# Varying a minibinder against a CGNR zinc finger protein

Our target was the zinc finger CGNR domain-containing protein from Actinomycetes.

Target sequence: MHVNPYGRPLLDNVIDLLNRPPTGIEDIAARWVAVGMPLENEAREGDAALVRDYLRGWRRLVDAEDEPARVAVLNALLTRYAGPPTVTDHDGSGWHLHYRPDGAGLGAVLAASTTVAAAQHLTAHGMRRLGRCALPECGDAYVDHSRPGRQRYCSHACANRDAVRRHRRAAREAGS

Starting minibinder sequence: SERERRLVRIFLGAVDYEIRKARPQDRFIYEELRAEILKDAPKFDNPEVVRTFSRLVKALKDEAERRAAQ

Here is the predicted structure of the unmutated complex.
Amino acid sequence: MHVNPYGRPLLDNVIDLLNRPPTGIEDIAARWVAVGMPLENEAREGDAALVRDYLRGWRRLVDAEDEPARVAVLNALLTRYAGPPTVTDHDGSGWHLHYRPDGAGLGAVLAASTTVAAAQHLTAHGMRRLGRCALPECGDAYVDHSRPGRQRYCSHACANRDAVRRHRRAAREAGS
Amino acid sequence: SERERRLVRIFLGAVDYEIRKARPQDRFIYEELRAEILKDAPKFDNPEVVRTFSRLVKALKDEAERRAAQ
Repeated sequence: MHVNPYGRPLLDNVIDLLNRPPTGIEDIAARWVAVGMPLENEAREGDAALVRDYLRGWRRLVDAEDEPARVAVLNALLTRYAGPPTVTDHDGSGWHLHYRPDGAGLGAVLAASTTVAAAQHLTAHGMRRLGRCALPECGDAYVDHSRPGRQRYCSHACANRDAVRRHRRAAREAGS
Repeated sequence: SERERRLVRIFLGAVDYEIRKARPQDRFIYEELRAEILKDAPKFDNPEVVRTFSRLVKALKDEAERRAAQ
């Protein structure tokens, strides 16, 4: 089966892993499957550590001070985790791009594909499309997939929670 | 086999992860697939079986999301 190219499922996968750190390689593989990615690469000893180190790089990507700093982190991630592109029909589903050699472990494939997905999304839609939830008690990372590109909260739940808090604050101030 | 048992744990984990995310009223849509994973029926040493179960997990996730969006 051909795996569709990079996009929202890959970005959702890495954001989920960043916000809720995995317990081990089987958890990483389970979440990979859950976002619809085929499990074609062996889960290897050391993949959990590789993914953990990779996620530290993503934290730097999310928390970069400005756009030039974010680009520098993104390029470092591409250099470290994404190999030269190759054209393959690995699963018989049609010709597509790979950024790691055939036979790479799941951790390496995850790191490569999600880094490329981030690069594609941010260059196509803007470097600002990555941030932290504006709700102070949350702080979860998010990728902005919205059409306006003005997302401030990781979820509707957090947006609603903050709106209720602001309403209660305004009511208190009006009554004083 | 050890590989097969690992794949059982991975697919069970994937289904259970999606069950936790789904609305309580939609969790039933995963019951049959979960039961199939727990049987000795799946031949996960066969790559076609692995691909089939991956597609099934995705299809049920999409269905749960459709129901939640109504």

Every structure and binding outcome here was a computed prediction, with no experiment behind it.

## Trial 1: R9Q

We began in the binder's first helix with R9Q. Arg9 lay against the target's Glu26 and formed a salt bridge with it. Predicted engagement of the target waned sharply, and no reliable binding mode emerged. Neutral glutamine probably could not replace the charge pairing. The starting design remained the parent, meaning the best design so far.

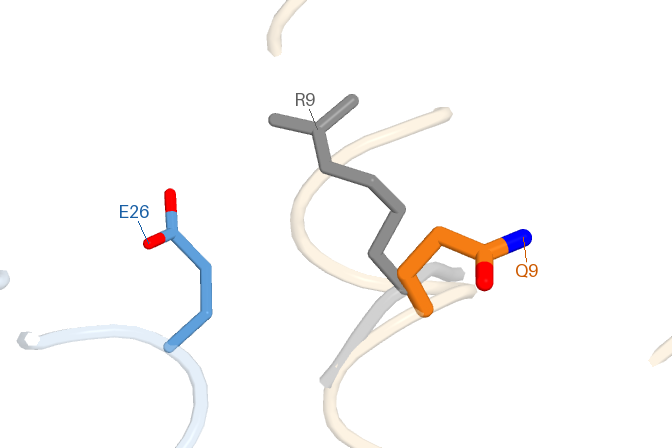
R9Q beside target Glu26, with the old side chain gray, the new one orange and the target blue. Here and below, any dashes link polar atoms that lie close in one sampled model; the text counts only contacts that most of the models share.

## Trial 2: L7K

L7K changed a first-helix leucine that only grazed the target's Leu39. The takeaway was that predicted binding held steady. Lys7 formed a salt bridge with target Glu42, and binder Arg6 gained one with target Glu26. Perhaps these pairings only repaid the cost of drawing charges away from water. The mutation was not kept.

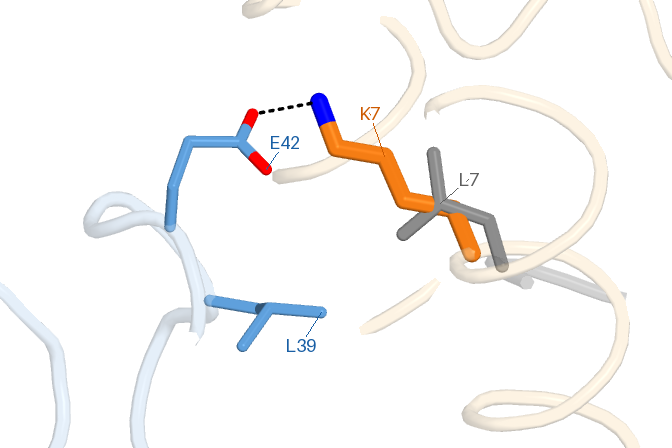
L7K with target Leu39 and Glu42.

## Trial 3: V57A

Over in the third helix, V57A shortened a valine that rested on the target's Val33. Carrying it, the modelled complex appeared far less stable than the parent's, and the binder could not be placed with confidence. Alanine was probably too short to maintain that hydrophobic contact, so Val57 stayed.

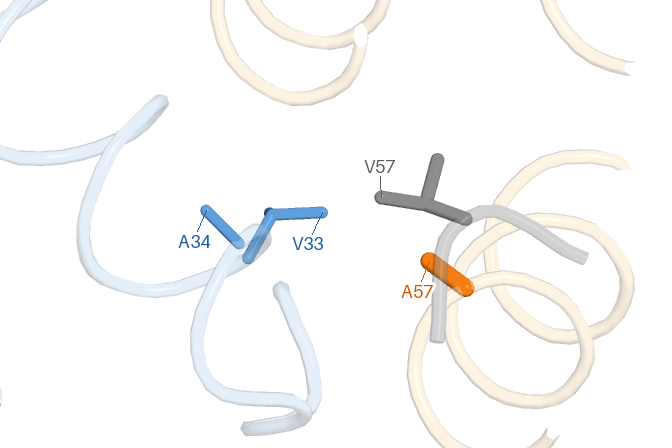
V57A with target Val33 and Ala34.

## Trial 4: I10W

I10W enlarged a first-helix residue nestled against the target's Glu26, Ala29 and Leu39. The change was predicted to hurt binding badly and was dropped. There was no trustworthy arrangement to inspect, but tryptophan's double ring was plausibly too large for the space.

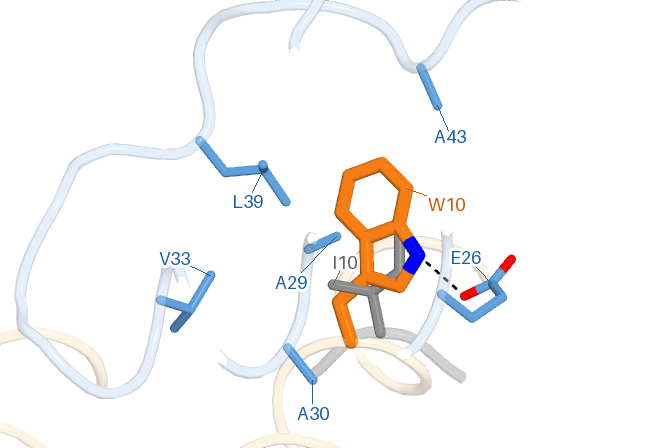
I10W among target Glu26, Ala29, Ala30, Val33, Leu39 and Ala43.

## Trial 5: K61L

K61L replaced a third-helix lysine that leaned on the target's Ala34. Predicted affinity was lower than the parent's, so lysine stayed. Leucine still touched Ala34, and contacts appeared elsewhere, leaving the decline without a clear explanation. A flexible, charged side chain may simply have suited this spot better.

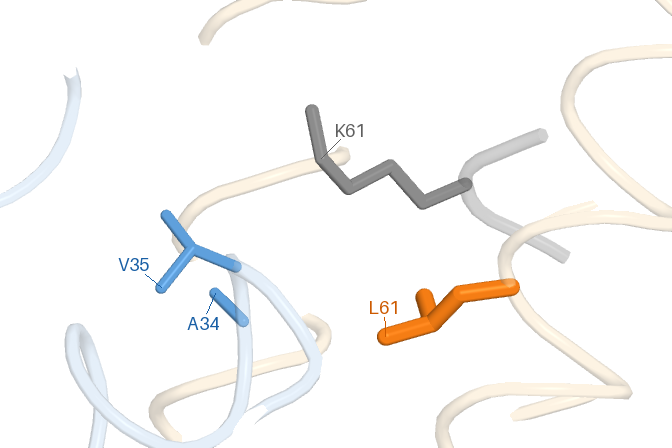
K61L with target Ala34 and Val35.

## Trial 6: A68R

Near the end of the third helix, A68R replaced an alanine with no lasting target contact. Predicted engagement intensified, and this variant became the parent. Arg68 made no lasting contact either. Elsewhere, binder Arg6 gained a salt bridge to target Glu26, binder Phe11 took over from Ile10 against target Leu39, and binder Ala14 reached target Ala34. The benefit was presumably indirect.

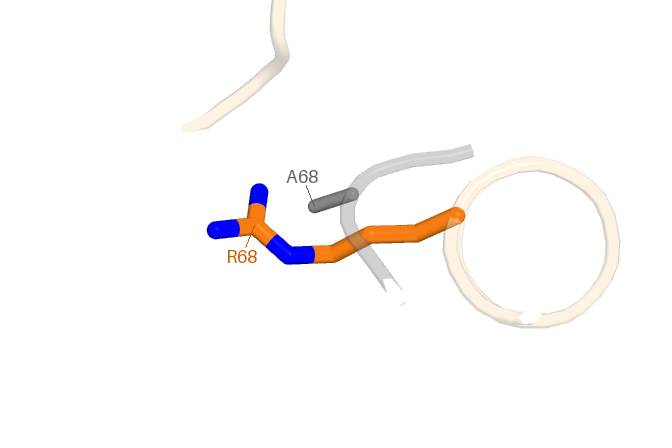
A68R, with no target residue near enough to draw.

## Trial 7: L60A

L60A trimmed another third-helix residue that had no consistent contact with the target. The takeaway here was that predicted binding improved, and L60A joined A68R in the parent. Ala60 found no partner, while binder Arg55 lost a hydrogen bond to the backbone of target Asp91. The contacts did not explain the gain, though the binder's helices may have settled differently.

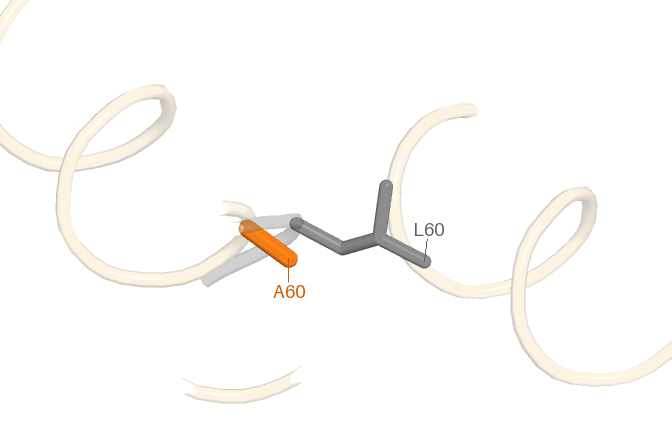
L60A, with no target residue within drawing range.

## Trial 8: R6W

Back in the first helix, R6W replaced an arginine that formed a salt bridge with target Glu26 and a hydrogen bond to the backbone of target Ala43. With tryptophan, the modelled complex appeared far less stable, so the parent stood. Trp6 lay against target Leu39 and Ala43 without either polar bond, and binder Phe11, Tyr17 and Ser54 all lost contacts. The bulky ring probably disturbed the wider fit.

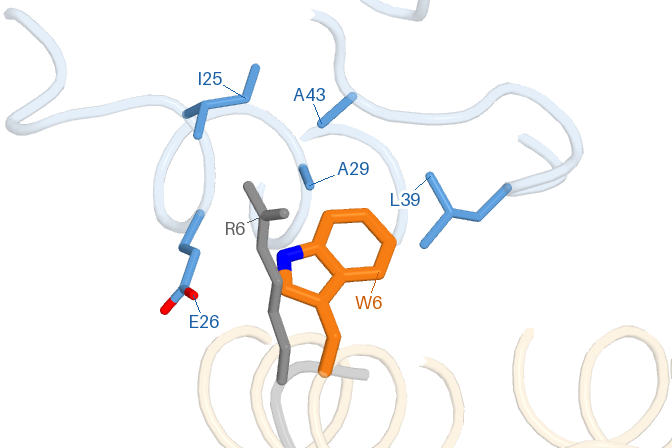
R6W among target Ile25, Glu26, Ala29, Leu39 and Ala43.

## Trial 9: R6F

R6F put a smaller ring in place of that arginine, the partner of target Glu26 and Ala43. This change hurt predicted binding severely and was set aside. Phe6 touched only Glu26, and binder Phe11, Tyr17 and Ser54 lost the same contacts as before. That repetition suggested a shared problem with aromatic bulk.

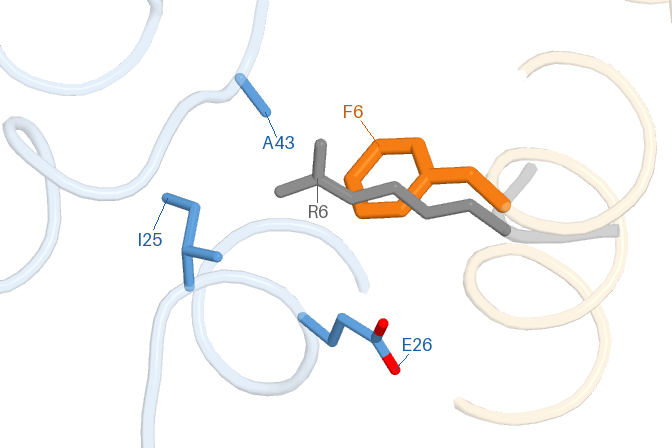
R6F with target Ile25, Glu26 and Ala43.

## Trial 10: R6K

R6K exchanged the arginine bonded to target Glu26 and Ala43 for another flexible, positive residue. Expected affinity was similar to the parent's, and arginine stayed. Lys6 kept the Glu26 contact and the Ala43 backbone hydrogen bond but lacked the salt bridge, which therefore seemed dispensable.

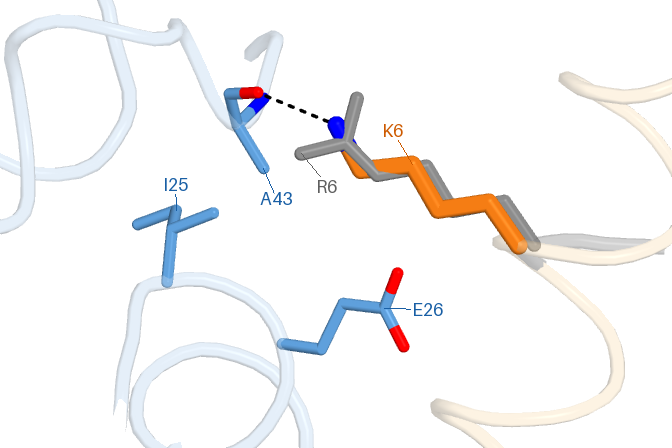
R6K with target Ile25, Glu26 and Ala43.

## Trial 11: A14I

A14I enlarged a first-helix alanine that sat against the target's Ala30, Val33 and Ala34. Computed engagement fell steeply, and no convincing bound arrangement remained. Alanine's lone methyl group lets helices approach closely, and isoleucine probably wedged them apart. The parent kept Ala14.

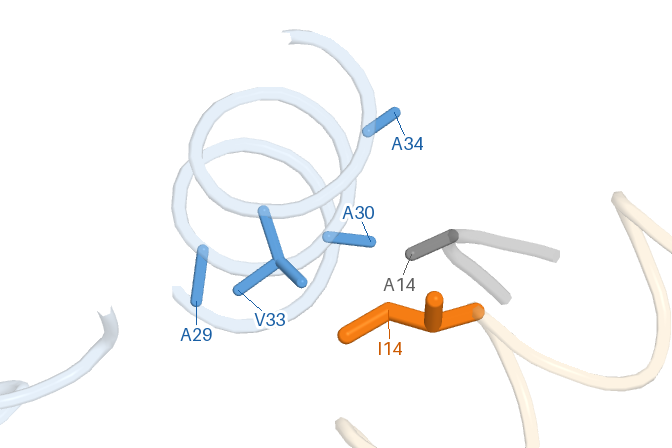
A14I facing target Ala29, Ala30, Val33 and Ala34.

## Trial 12: I10V

I10V removed one carbon from the binder's Ile10, which in this parent touched target Glu26 and Ala29. The upshot was that modelled binding held steady, and the parent was unchanged. Valine preserved both contacts, suggesting that a compact, branched hydrophobic residue was enough here.

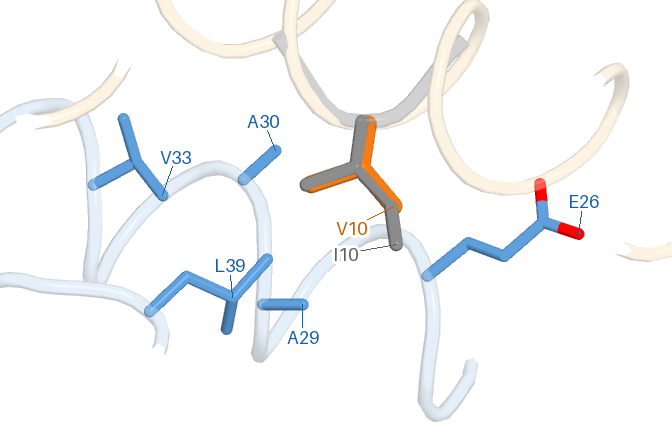
I10V among target Glu26, Ala29, Ala30, Val33 and Leu39.

## Trial 13: A14V

A14V made a more modest addition to the alanine facing target Ala30, Val33 and Ala34. With valine, the predicted complex appeared far less stable than the parent's, and the mutation was discarded. Val14 kept those neighbours, but binder Tyr17 lost its hydrogen bond to target Asp16, and binder Phe11 and Glu18 lost contacts too. The binder's Arg20 also came near the target's Arg20, bringing like charges together. Even valine apparently took too much room.

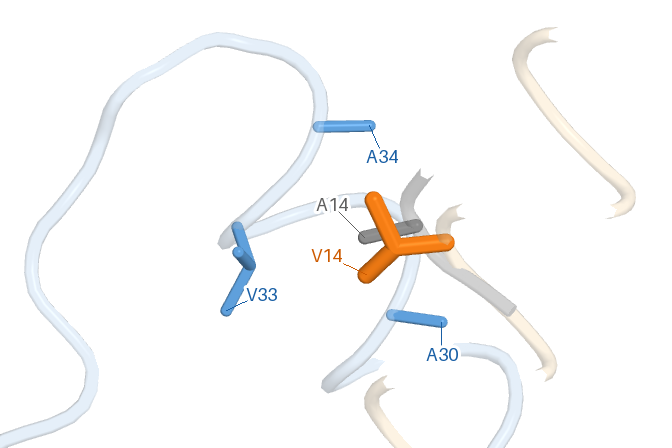
A14V facing target Ala30, Val33 and Ala34.

## Trial 14: S54F

S54F changed a third-helix serine that met a target loop, touching Pro38 and hydrogen bonding to the backbone of Leu39. The change hurt predicted binding and was not retained. Phe54 spread across target Gly36, Met37 and Pro38, but the hydrogen bond vanished. The broader contact probably could not make up for that small, polar fit.

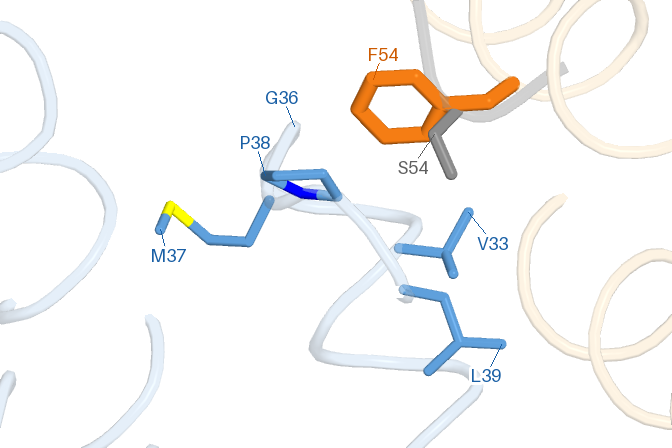
S54F with target Val33, Gly36, Met37, Pro38 and Leu39.

## Trial 15: E18R

E18R reversed the charge of a first-helix residue resting on the target's Ala34. Predicted affinity was higher than the parent's, so E18R was carried forward. Arg18 kept the contact and added a hydrogen bond to Ala34's backbone, while binder Lys61 stopped touching that residue. Unlike glutamate, arginine can donate a hydrogen bond to a backbone carbonyl, which likely explained the gain.

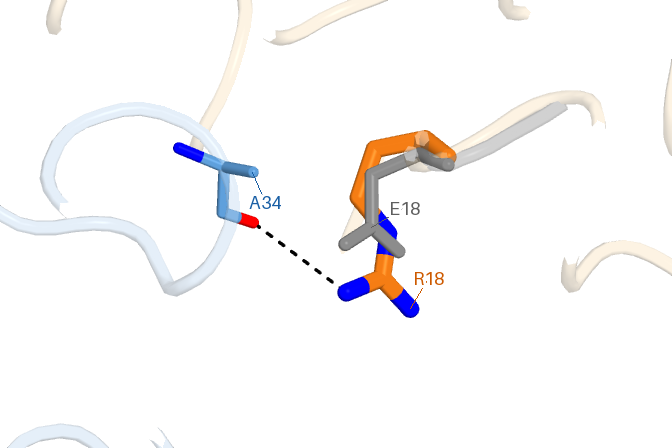
E18R beside target Ala34.

## Trial 16: K58H

K58H replaced a third-helix lysine lying against Gly36 in the target's loop. Modelled engagement waned, and lysine stayed. His58 still touched Gly36, but binder Lys61 lost its contact with target Val35, while binder Tyr17 gained one with target Arg31. The shorter, mostly neutral histidine may have fitted the loop less well.

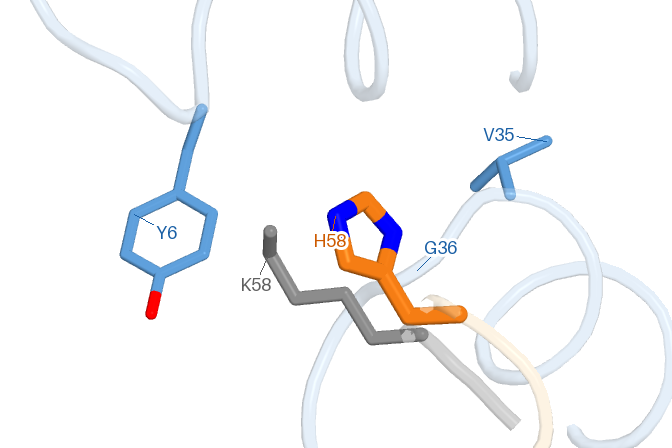
K58H with target Tyr6, Val35 and Gly36.

## Trial 17: R6Q

R6Q removed the charge of binder Arg6, which by now formed salt bridges with target Glu26 and Glu45 alongside its hydrogen bond to the Ala43 backbone. The takeaway was little change in predicted binding, so the parent stood. Gln6 merely rested on Glu26. Those polar bonds apparently added little net benefit.

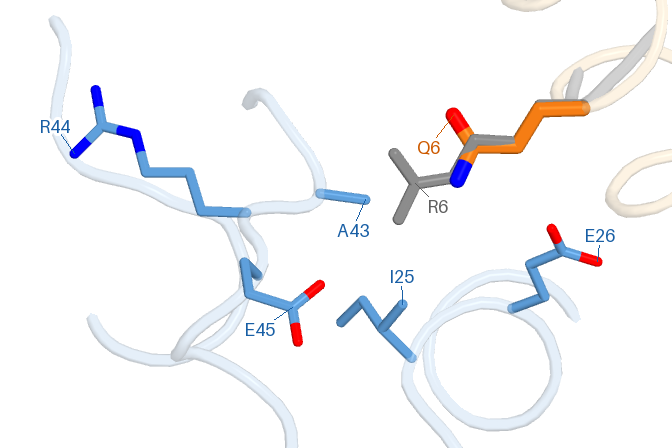
R6Q with target Ile25, Glu26, Ala43, Arg44 and Glu45.

## Trial 18: R6A

R6A cut the same arginine, with its links to target Glu26, Ala43 and Glu45, down to a methyl group. Carrying it, the modelled complex appeared about as stable as the parent's, and the mutation was not adopted. Ala6 only brushed Glu26, and binder Tyr17 picked up target Arg31. This pointed to bulk as the trouble with tryptophan and phenylalanine, although those were tried before E18R.

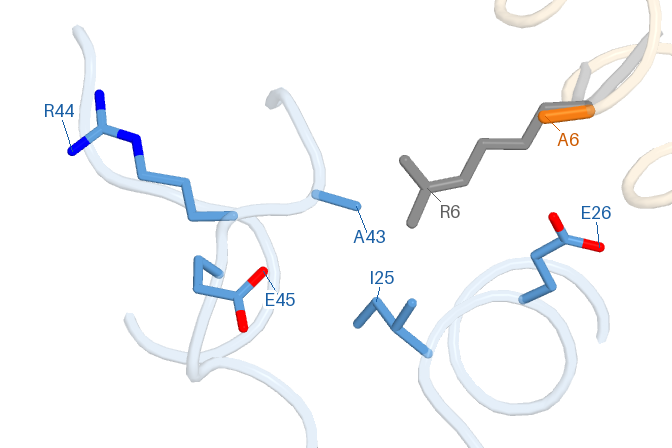
R6A with target Ile25, Glu26, Ala43, Arg44 and Glu45.

## What this target wants from a binder

The best design of the series carried E18R/L60A/A68R and was predicted to bind far better than the start, with a confidently modelled interface.

Final sequence: SERERRLVRIFLGAVDYRIRKARPQDRFIYEELRAEILKDAPKFDNPEVVRTFSRLVKAAKDEAERRRAQ

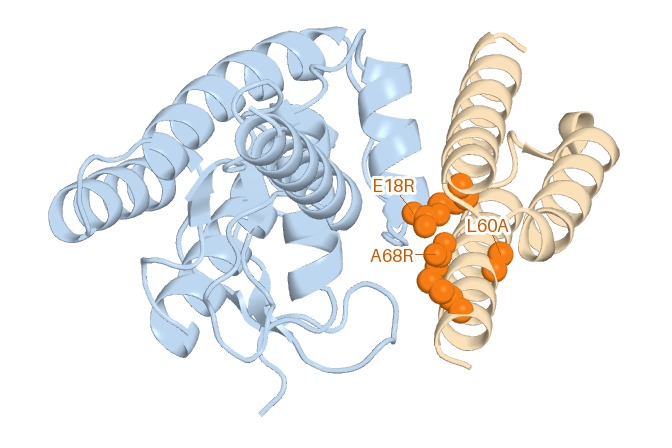
The final complex, with the target pale blue, the binder pale orange and the E18R/L60A/A68R side chains as orange spheres.

The predictions favored a close hydrophobic fit against the target helix around Ala29, Ala30, Val33 and Ala34. On the binder, that meant alanine at position 14, isoleucine or valine at 10, and valine at 57. Binder Phe11 also covered target Val33 and Leu39, though it was never varied.

Around that centre, they favored polar binder residues: Arg9 paired with target Glu26, Arg18 and Ser54 bonded to the target backbone at Ala34 and Leu39 respectively, and lysines at 58 and 61 beside target Gly36 and Val35. Binder Tyr17, also never varied, hydrogen bonded to target Asp16. The binder's Ala60 and Arg68 helped predicted binding without lasting contacts, whereas its well-connected Arg6 could give way to lysine, glutamine or alanine.

Above all, the predictions argued against enlarging binder Ala14, placing tryptophan at 10 or aromatic rings at 6, shrinking Val57, or giving up the salt bridge from Arg9.